The target is the bacterial nucleoid-associated protein CL565_05015.

Target sequence: MNMQGLMKKAQEMQKKMEQLQEELGDVEVTGTSGGGMVTVVMTCKGMTKSLKVAPELVSGDDKEMMEDLVVAAMNDARTKADAKMSEETQKAMQNMGIPPGALGGGLPF

Starting binder sequence: PNDEDIIEYIKYIIKQLLNYLKKIIKVMKKDDDDDEDEEEKRRKIRDIINQAIINVIINLTLLKEAID

Predicted starting complex, target first:
């Protein structure tokens, strides 16, 4: 087992992870709040694609509640996007022979 | 692997990390370009950092397995 062969293996694995990150960046997730009254679609790289607010919230007289629910749905979308990226990254690394916790704590992302 | 092989691999890991840091600095120096918004630039930097972390994990894992 020589170090140059190991370096080449590392480079191949890194290239696969770069391709995965590019592919996942356009994957969409859906965040919700208020039992589905607000829905946000966001890509895993954080581009907001759509916002939908239930007519009841628009016609109501509680603007602050509507604004809070929009923020909550956006935060929920962001959480799901981050989780999706982390899950797929860990799965890909494990499939390449890099088990979770190989460095004593798992992935920071 | 002997000590010289391990040192050579460690130097390789450091070189890869330095290359990622140079990429980050390049993105930061584009701050003089008024056409790029700060959120897109921050996202680019985050992506490079994520790849740098992945690179370190891959290389240290392979080195550890070679030593074992």
């Amino acid at each position: 087992m020589n170090m140059q062969g190991l370096m080449k293996k590392a480079q191949e694995m890194q290239k696969k992870m770069e391709q995965l990150q590019e592919e996942l960046g356009d994957v969409e997730v859906t965040g919700t709040s208020g039992g589905g009254m607000v829905t946000v679609v966001m890509t895993c790289k954080g581009m907001t694609k759509s916002l939908k607010v239930a007519p009841e919230l628009v016609s109501g007289d509680d603007k602050e509640m509507m604004e809070d629910l929009v923020v909550a749905a956006m935060n929920d979308a962001r959480t799901k996007a981050d989780a999706k990226m982390s899950e797929e990254t860990q799965k890909a690394m494990q499939n390449m022979g890099i088990p979770p916790g190989a460095l004593g704590g798992g992935l920071p992302f | 692997p002997n000590d010289e092989d391990i040192i050579e691999y460690i130097k390789y890991i450091i070189k890869q990390l330095l290359n990622y840091l140079k990429k980050i600095i390049k993105v930061m120096k584009k701050d003089d370009d008024d056409d790029e918004d700060e959120e897109e630039k921050r996202r680019k930097i985050r992506d490079i950092i994520n790849q740098a972390i992945i690179n370190v994990i891959i290389n240290l894992t392979l080195l550890k397995e070679a030593i074992d």

All structures here are predicted, and every effect on binding is computed from them rather than measured.

The first variant carries L62E. In the starting binder, our initial parent, L62 sits on helix 2 against target L6, K9, A10 and M13. The variant's predicted engagement with the target fades sharply. No reliable binding pose emerges, probably because a carboxylate is costly to bury in such a largely nonpolar patch. The parent keeps its leucine.

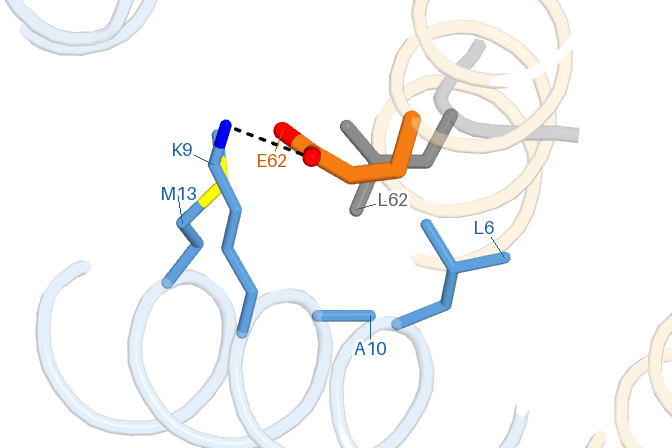
L62E beside target L6, K9, A10 and M13, with the old side chain gray, the new one orange and target residues blue. These views use one predicted model apiece and draw its polar contacts as dashes; the discussion ignores those that don't recur across predictions.

D47R/L63K changes two helix 2 residues: D47, which rests against target Q21, and L63, which only grazes target L6. Against the parent, this variant loses heavily on predicted affinity. It cannot be placed on the target with confidence. The added positive charge may be unwelcome, but neither mutation can be blamed individually.

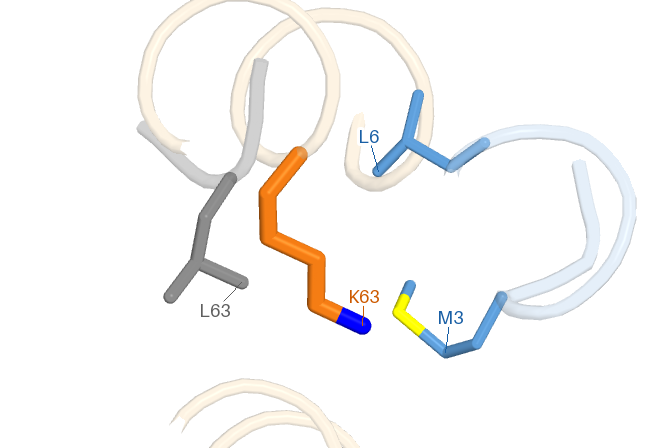
L63K near target M3 and L6, with the variant laid onto the parent's pose.

Y9V/I54R alters both helices. Y9, on helix 1, covers target M3, L6 and M7, while I54, on helix 2, touches target M17 and F109. If this pair goes ahead, the parent is expected to be the better binder by far. The modelled complex is uncertain. Shrinking an aromatic ring and putting a charge among hydrophobic residues could each be damaging.

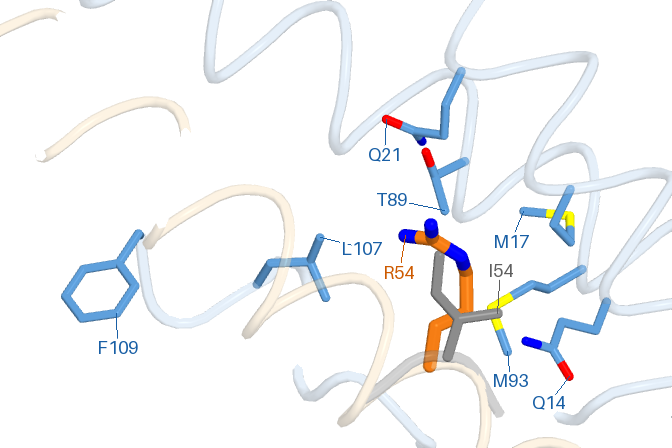
I54R among target residues including M17, T89, M93 and F109.

Q51R replaces a helix 2 glutamine that hydrogen-bonds to target Q14 and Q21 and lies against E18 and Q21. In the prediction, the change seems to hurt. R51 keeps a backbone hydrogen bond with target Q14 and still touches E18, but loses the other bond to Q14 and all contact with Q21. Binder I58 gains contact with target Q14. Arginine forms no salt bridge with E18, so it apparently offers little in return for what is lost.

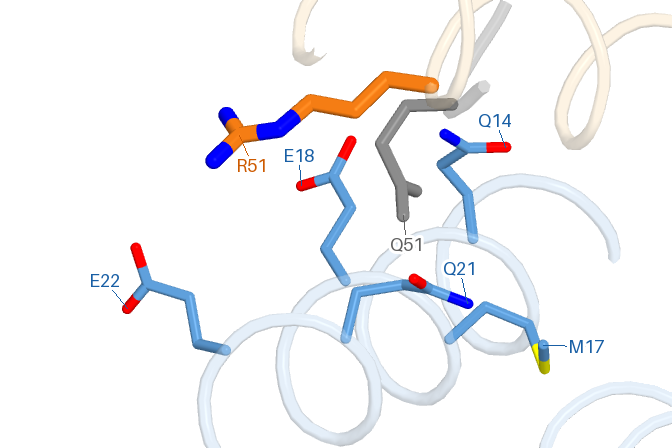
Q51R with target Q14, M17, E18, Q21 and E22.

Y12F/Q51M changes the same glutamine along with Y12 on helix 1, which leans on target M7 and hydrogen-bonds to Q11. This variant's engagement with the target is predicted to intensify. F12 lies against both M7 and Q11. M51 retains the backbone bond with target Q14 and the packing with E18 and Q21, and also reaches M17. Trading polar bonds for broader nonpolar contact plausibly suits this surface, although the credit cannot be divided between the mutations. This variant becomes the parent.

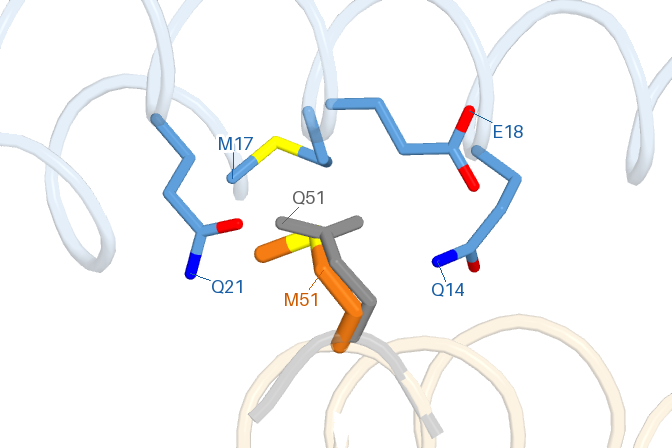
Q51M with target Q14, M17, E18 and Q21.

L62E/E65Y lies toward the end of helix 2, where L62 meets target L6, K9, A10 and M13, and E65 just brushes target G97. Against the parent, the variant loses by a wide margin on computed affinity. E62 forms a salt bridge with K9 but leaves A10, and Y65 hydrogen-bonds to the backbone of G97. Elsewhere, binder E8 loses target M7, and binder D47 and N55 lose hydrogen bonds to target Q21 and Q14, respectively. Given the result for L62E alone, the new polar contacts probably cannot repay the loss of leucine.

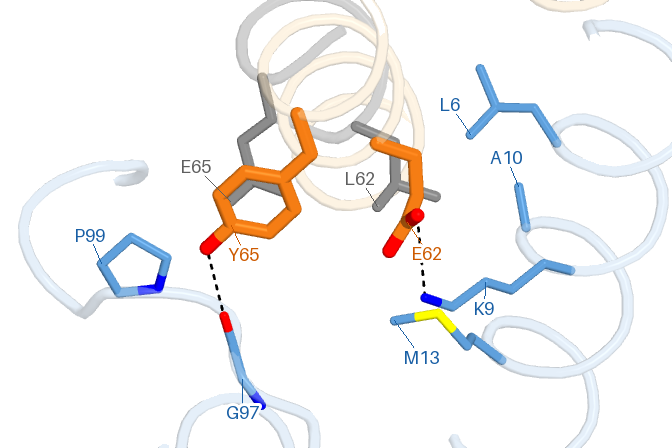
L62E/E65Y with target residues including L6, K9, M13 and G97.

N50R lengthens a helix 2 residue that touches only target F109. If N50R goes ahead, the parent is predicted to be outperformed as a binder. R50 still lies against F109, extends to target M85 and T89, and hydrogen-bonds to Q21 and the F109 backbone. Arginine seems to fit because both its parts find work: the long stem can pack while the tip donates hydrogen bonds. N50R joins Y12F/Q51M in the parent.

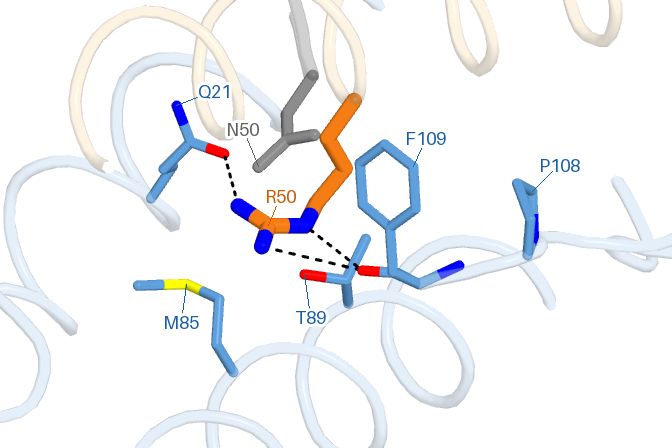
N50R with target Q21, M85, T89, P108 and F109.

I54W/N55H changes neighbors on helix 2. In the current parent, I54 nestles among target M17, T89, M93 and L107, and N55 touches and hydrogen-bonds to target Q14. The change seems to hurt modelled binding. W54 gains target Q21 but gives up L107, H55 keeps only the backbone bond with Q14, and binder M51 loses target M17 and Q21. The bulky rings may disturb the surrounding fit, though either could be responsible.

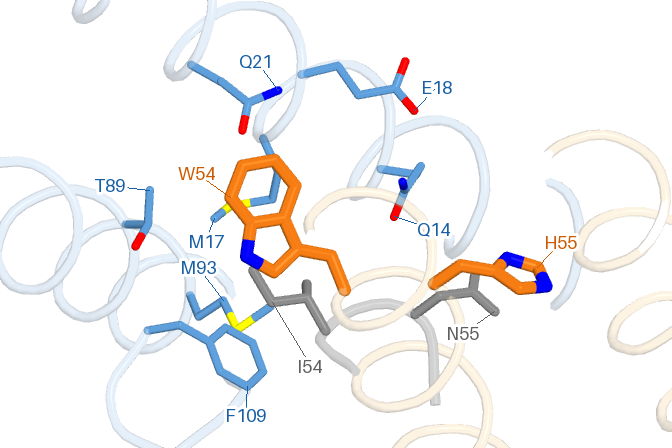
I54W/N55H with target residues including Q14, M17, Q21, T89 and M93.

I57T replaces a helix 2 isoleucine that sits against target M93. The variant's predicted engagement falls away steeply, and no dependable pose is found. Threonine is branched like isoleucine but smaller and polar, which suggests that this site needs hydrophobic bulk.

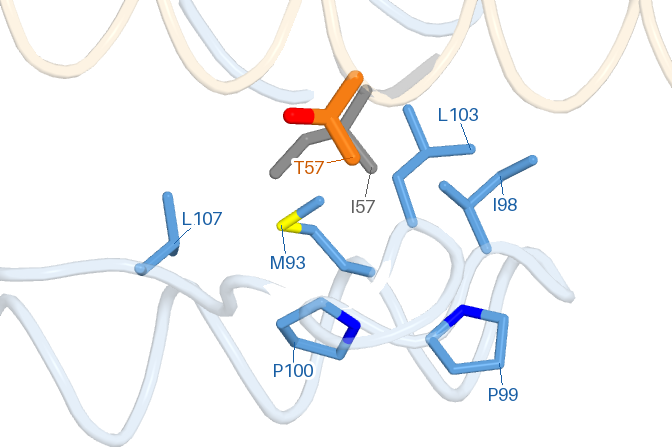
I57T near target M93, I98, L103 and L107, with the variant laid onto the parent's pose.

F12M/M51N exchanges F12, which touches target M7 and Q11, and M51, which spans target M17, E18 and Q21. Against the parent, the variant loses on predicted affinity. M12 reaches only M7. N51 keeps the backbone bond with target Q14 and adds a hydrogen bond to Q21, but the methionine's packing is gone, and binder D47 parts from Q21. Reduced packing at either position could explain the result.

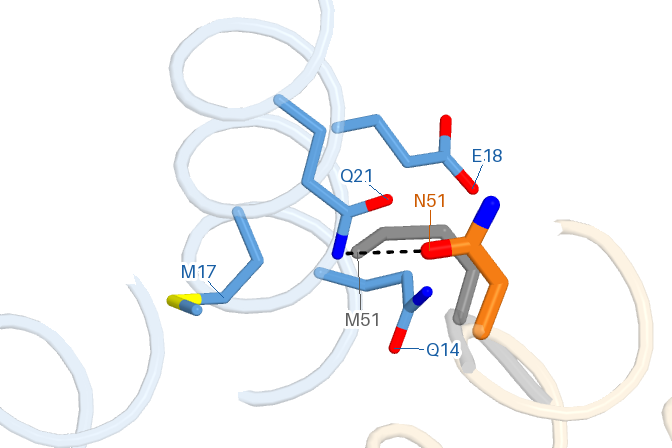
M51N with target Q14, M17, E18 and Q21.

F12I changes only the ring that lies across target M7 and Q11. If it goes ahead, the parent is expected to remain the better binder. I12 holds M7 but not Q11, and hydrogen bonds from binder D47 to target Q21 and from binder N55 to target Q14 disappear. A shorter, branched side chain probably cannot cover the same stretch of target helix.

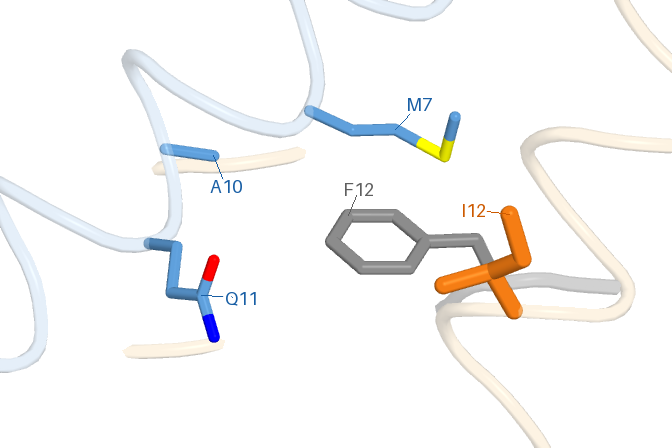
F12I with target M7, A10 and Q11.

Y9F/D35G removes the hydroxyl from Y9, which covers target M3, L6 and M7, and the side chain from D35, a helix 2 residue without lasting target contact. The change seems to do nothing appreciable to predicted binding. F9 keeps the same partners and G35 stays off the interface, while contacts elsewhere are both gained and lost. The hydroxyl appears dispensable, but the parent is retained.

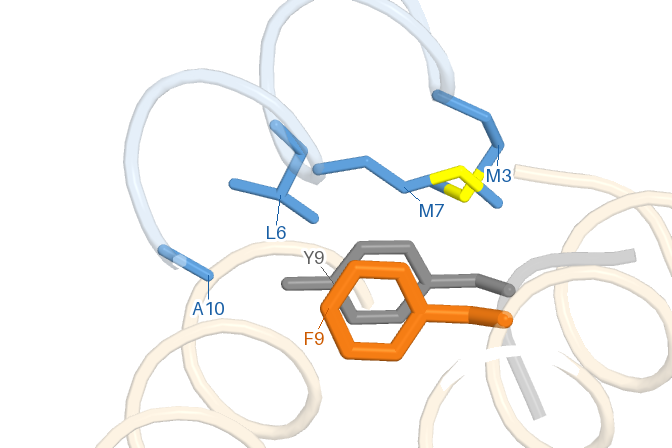
Y9F with target M3, L6, M7 and A10.

P1Q/F12L alters the binder's N-terminal loop residue, which skims target M3, and the phenylalanine against target M7 and Q11. In the model, this variant's engagement likely fades. Q1 makes no stable contact and L12 touches only M7. Binder A66 gains target L6, but binder Y20 and D47 lose hydrogen bonds to target E18 and Q21. Like methionine and isoleucine, leucine misses Q11, pointing to the lost ring as the likelier cause.

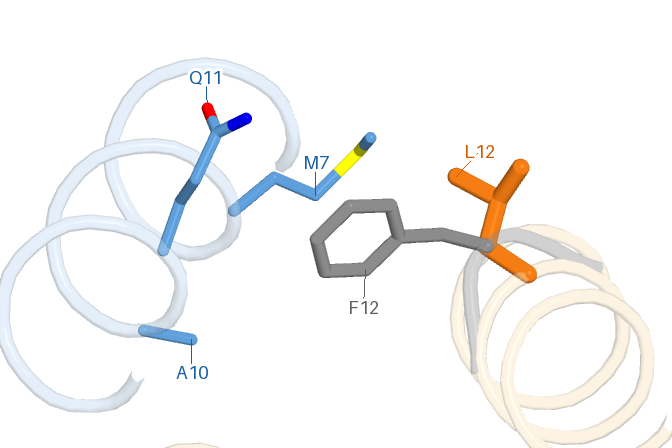
F12L with target M7, A10 and Q11.

E8V/Y9N changes adjacent helix 1 residues: E8 touches target M7, and Y9 rests on target M3, L6 and M7. Against the parent, the variant loses on computed affinity. V8 has no lasting contact, N9 scarcely reaches the tyrosine's partners, and binder N55 loses a hydrogen bond to target Q14. The shorter side chains probably leave this hydrophobic patch poorly covered.

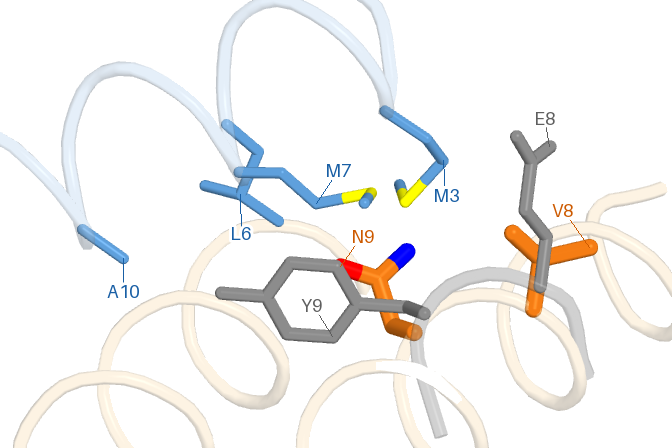
E8V/Y9N with target M3, L6, M7 and A10.

E36I replaces a helix 2 glutamate that makes no consistent contact with the target. If it goes ahead, the parent is predicted to be roughly matched as a binder. I36 also stays clear of the target, which probably explains the tie, although binder I53 picks up target F109. The mutation is not carried forward.

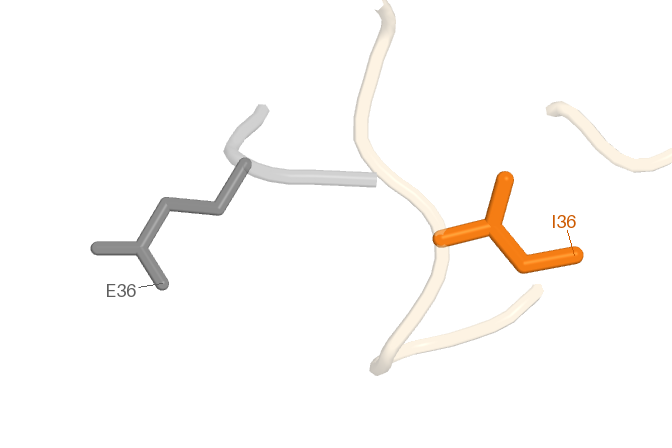
E36I, with the parent laid onto the variant's pose and no target residue near enough to draw.

P1A swaps the proline that lightly touches target M3. The change seems to make no real difference to modelled binding. A1 touches M3 just as lightly, and binder E39 gains packing with target R78. This end of the chain appears to contribute little, and the parent stands.

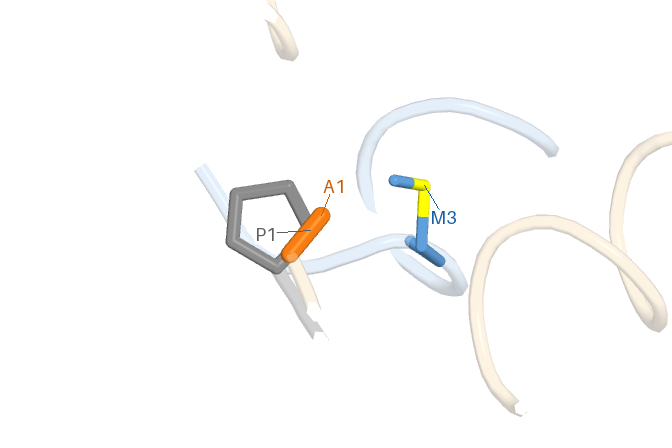
P1A beside target M3.

Y9R/D47G replaces the tyrosine over target M3, L6 and M7 and the aspartate that contacts target Q21 through packing and a backbone hydrogen bond. The variant's predicted engagement fades greatly. R9 loses L6, and G47 keeps only the backbone bond. Binder F12 also leaves target Q11, and binder Y20 and R50 lose hydrogen bonds to target E18 and Q21. A charge on a nonpolar patch and a helix-loosening glycine are both plausible causes.

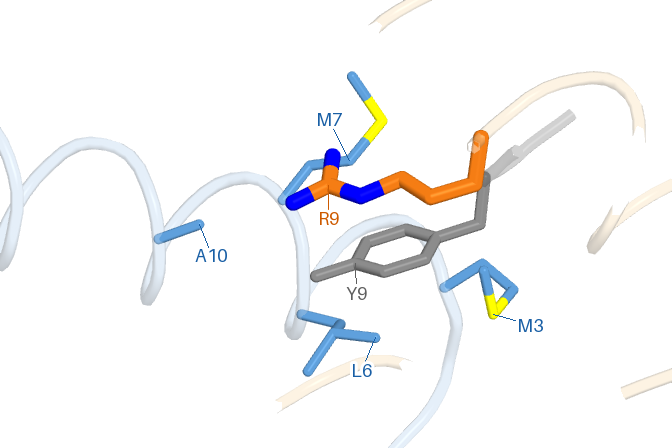
Y9R with target M3, L6, M7 and A10.

I53V trims a helix 2 residue that lies against target P108. Against the parent, the variant about ties on predicted affinity. V53 makes only glancing contact with target L103, L107 and P108, suggesting that close packing matters less here. The parent is unchanged.

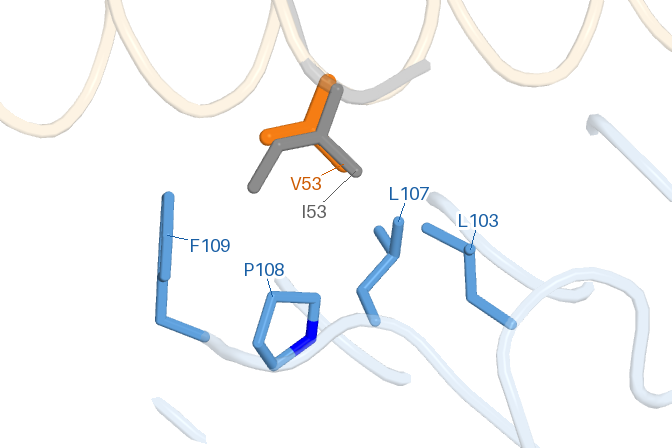
I53V with target L103, L107, P108 and F109.

The best design overall is Y12F/N50R/Q51M. Its interface is confidently modelled, and it is predicted to bind far better than the starting binder.

Final binder sequence: PNDEDIIEYIKFIIKQLLNYLKKIIKVMKKDDDDDEDEEEKRRKIRDIIRMAIINVIINLTLLKEAID

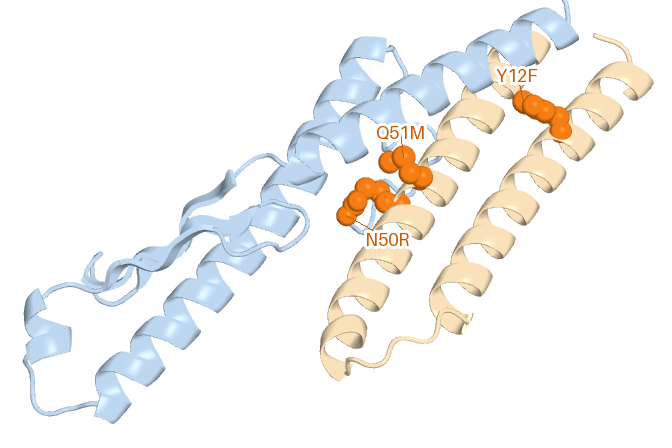
The final complex, with the target pale blue, the binder pale orange and the Y12F/N50R/Q51M side chains as orange spheres.

For this target, the predictions favor a binder that covers its methionine-rich surface with well-fitted hydrophobic side chains. On helix 1, that means aromatic rings: tyrosine or phenylalanine at position 9 over target M3, L6 and M7, and phenylalanine at 12 across target M7 and Q11. On helix 2, it means aliphatic residues at 54, 57 and 62, facing target M17, M93 and the patch around A10 and M13. Long side chains are favored near target Q21, with arginine at 50 combining packing and hydrogen bonds, and methionine at 51, introduced together with F12, reaching target M17. Binder N55 supplies hydrogen bonding to target Q14.

The predictions argue against glutamate at binder position 62, even when it forms a salt bridge, and against threonine at 57, arginine at 51 and nonaromatic residues at 12. Paired mutations also caution against small or charged residues at 9, bulky or charged ones at 54, and replacing D47. Positions 1, 35, 36 and 53 tolerate some change, but none shows a predicted gain.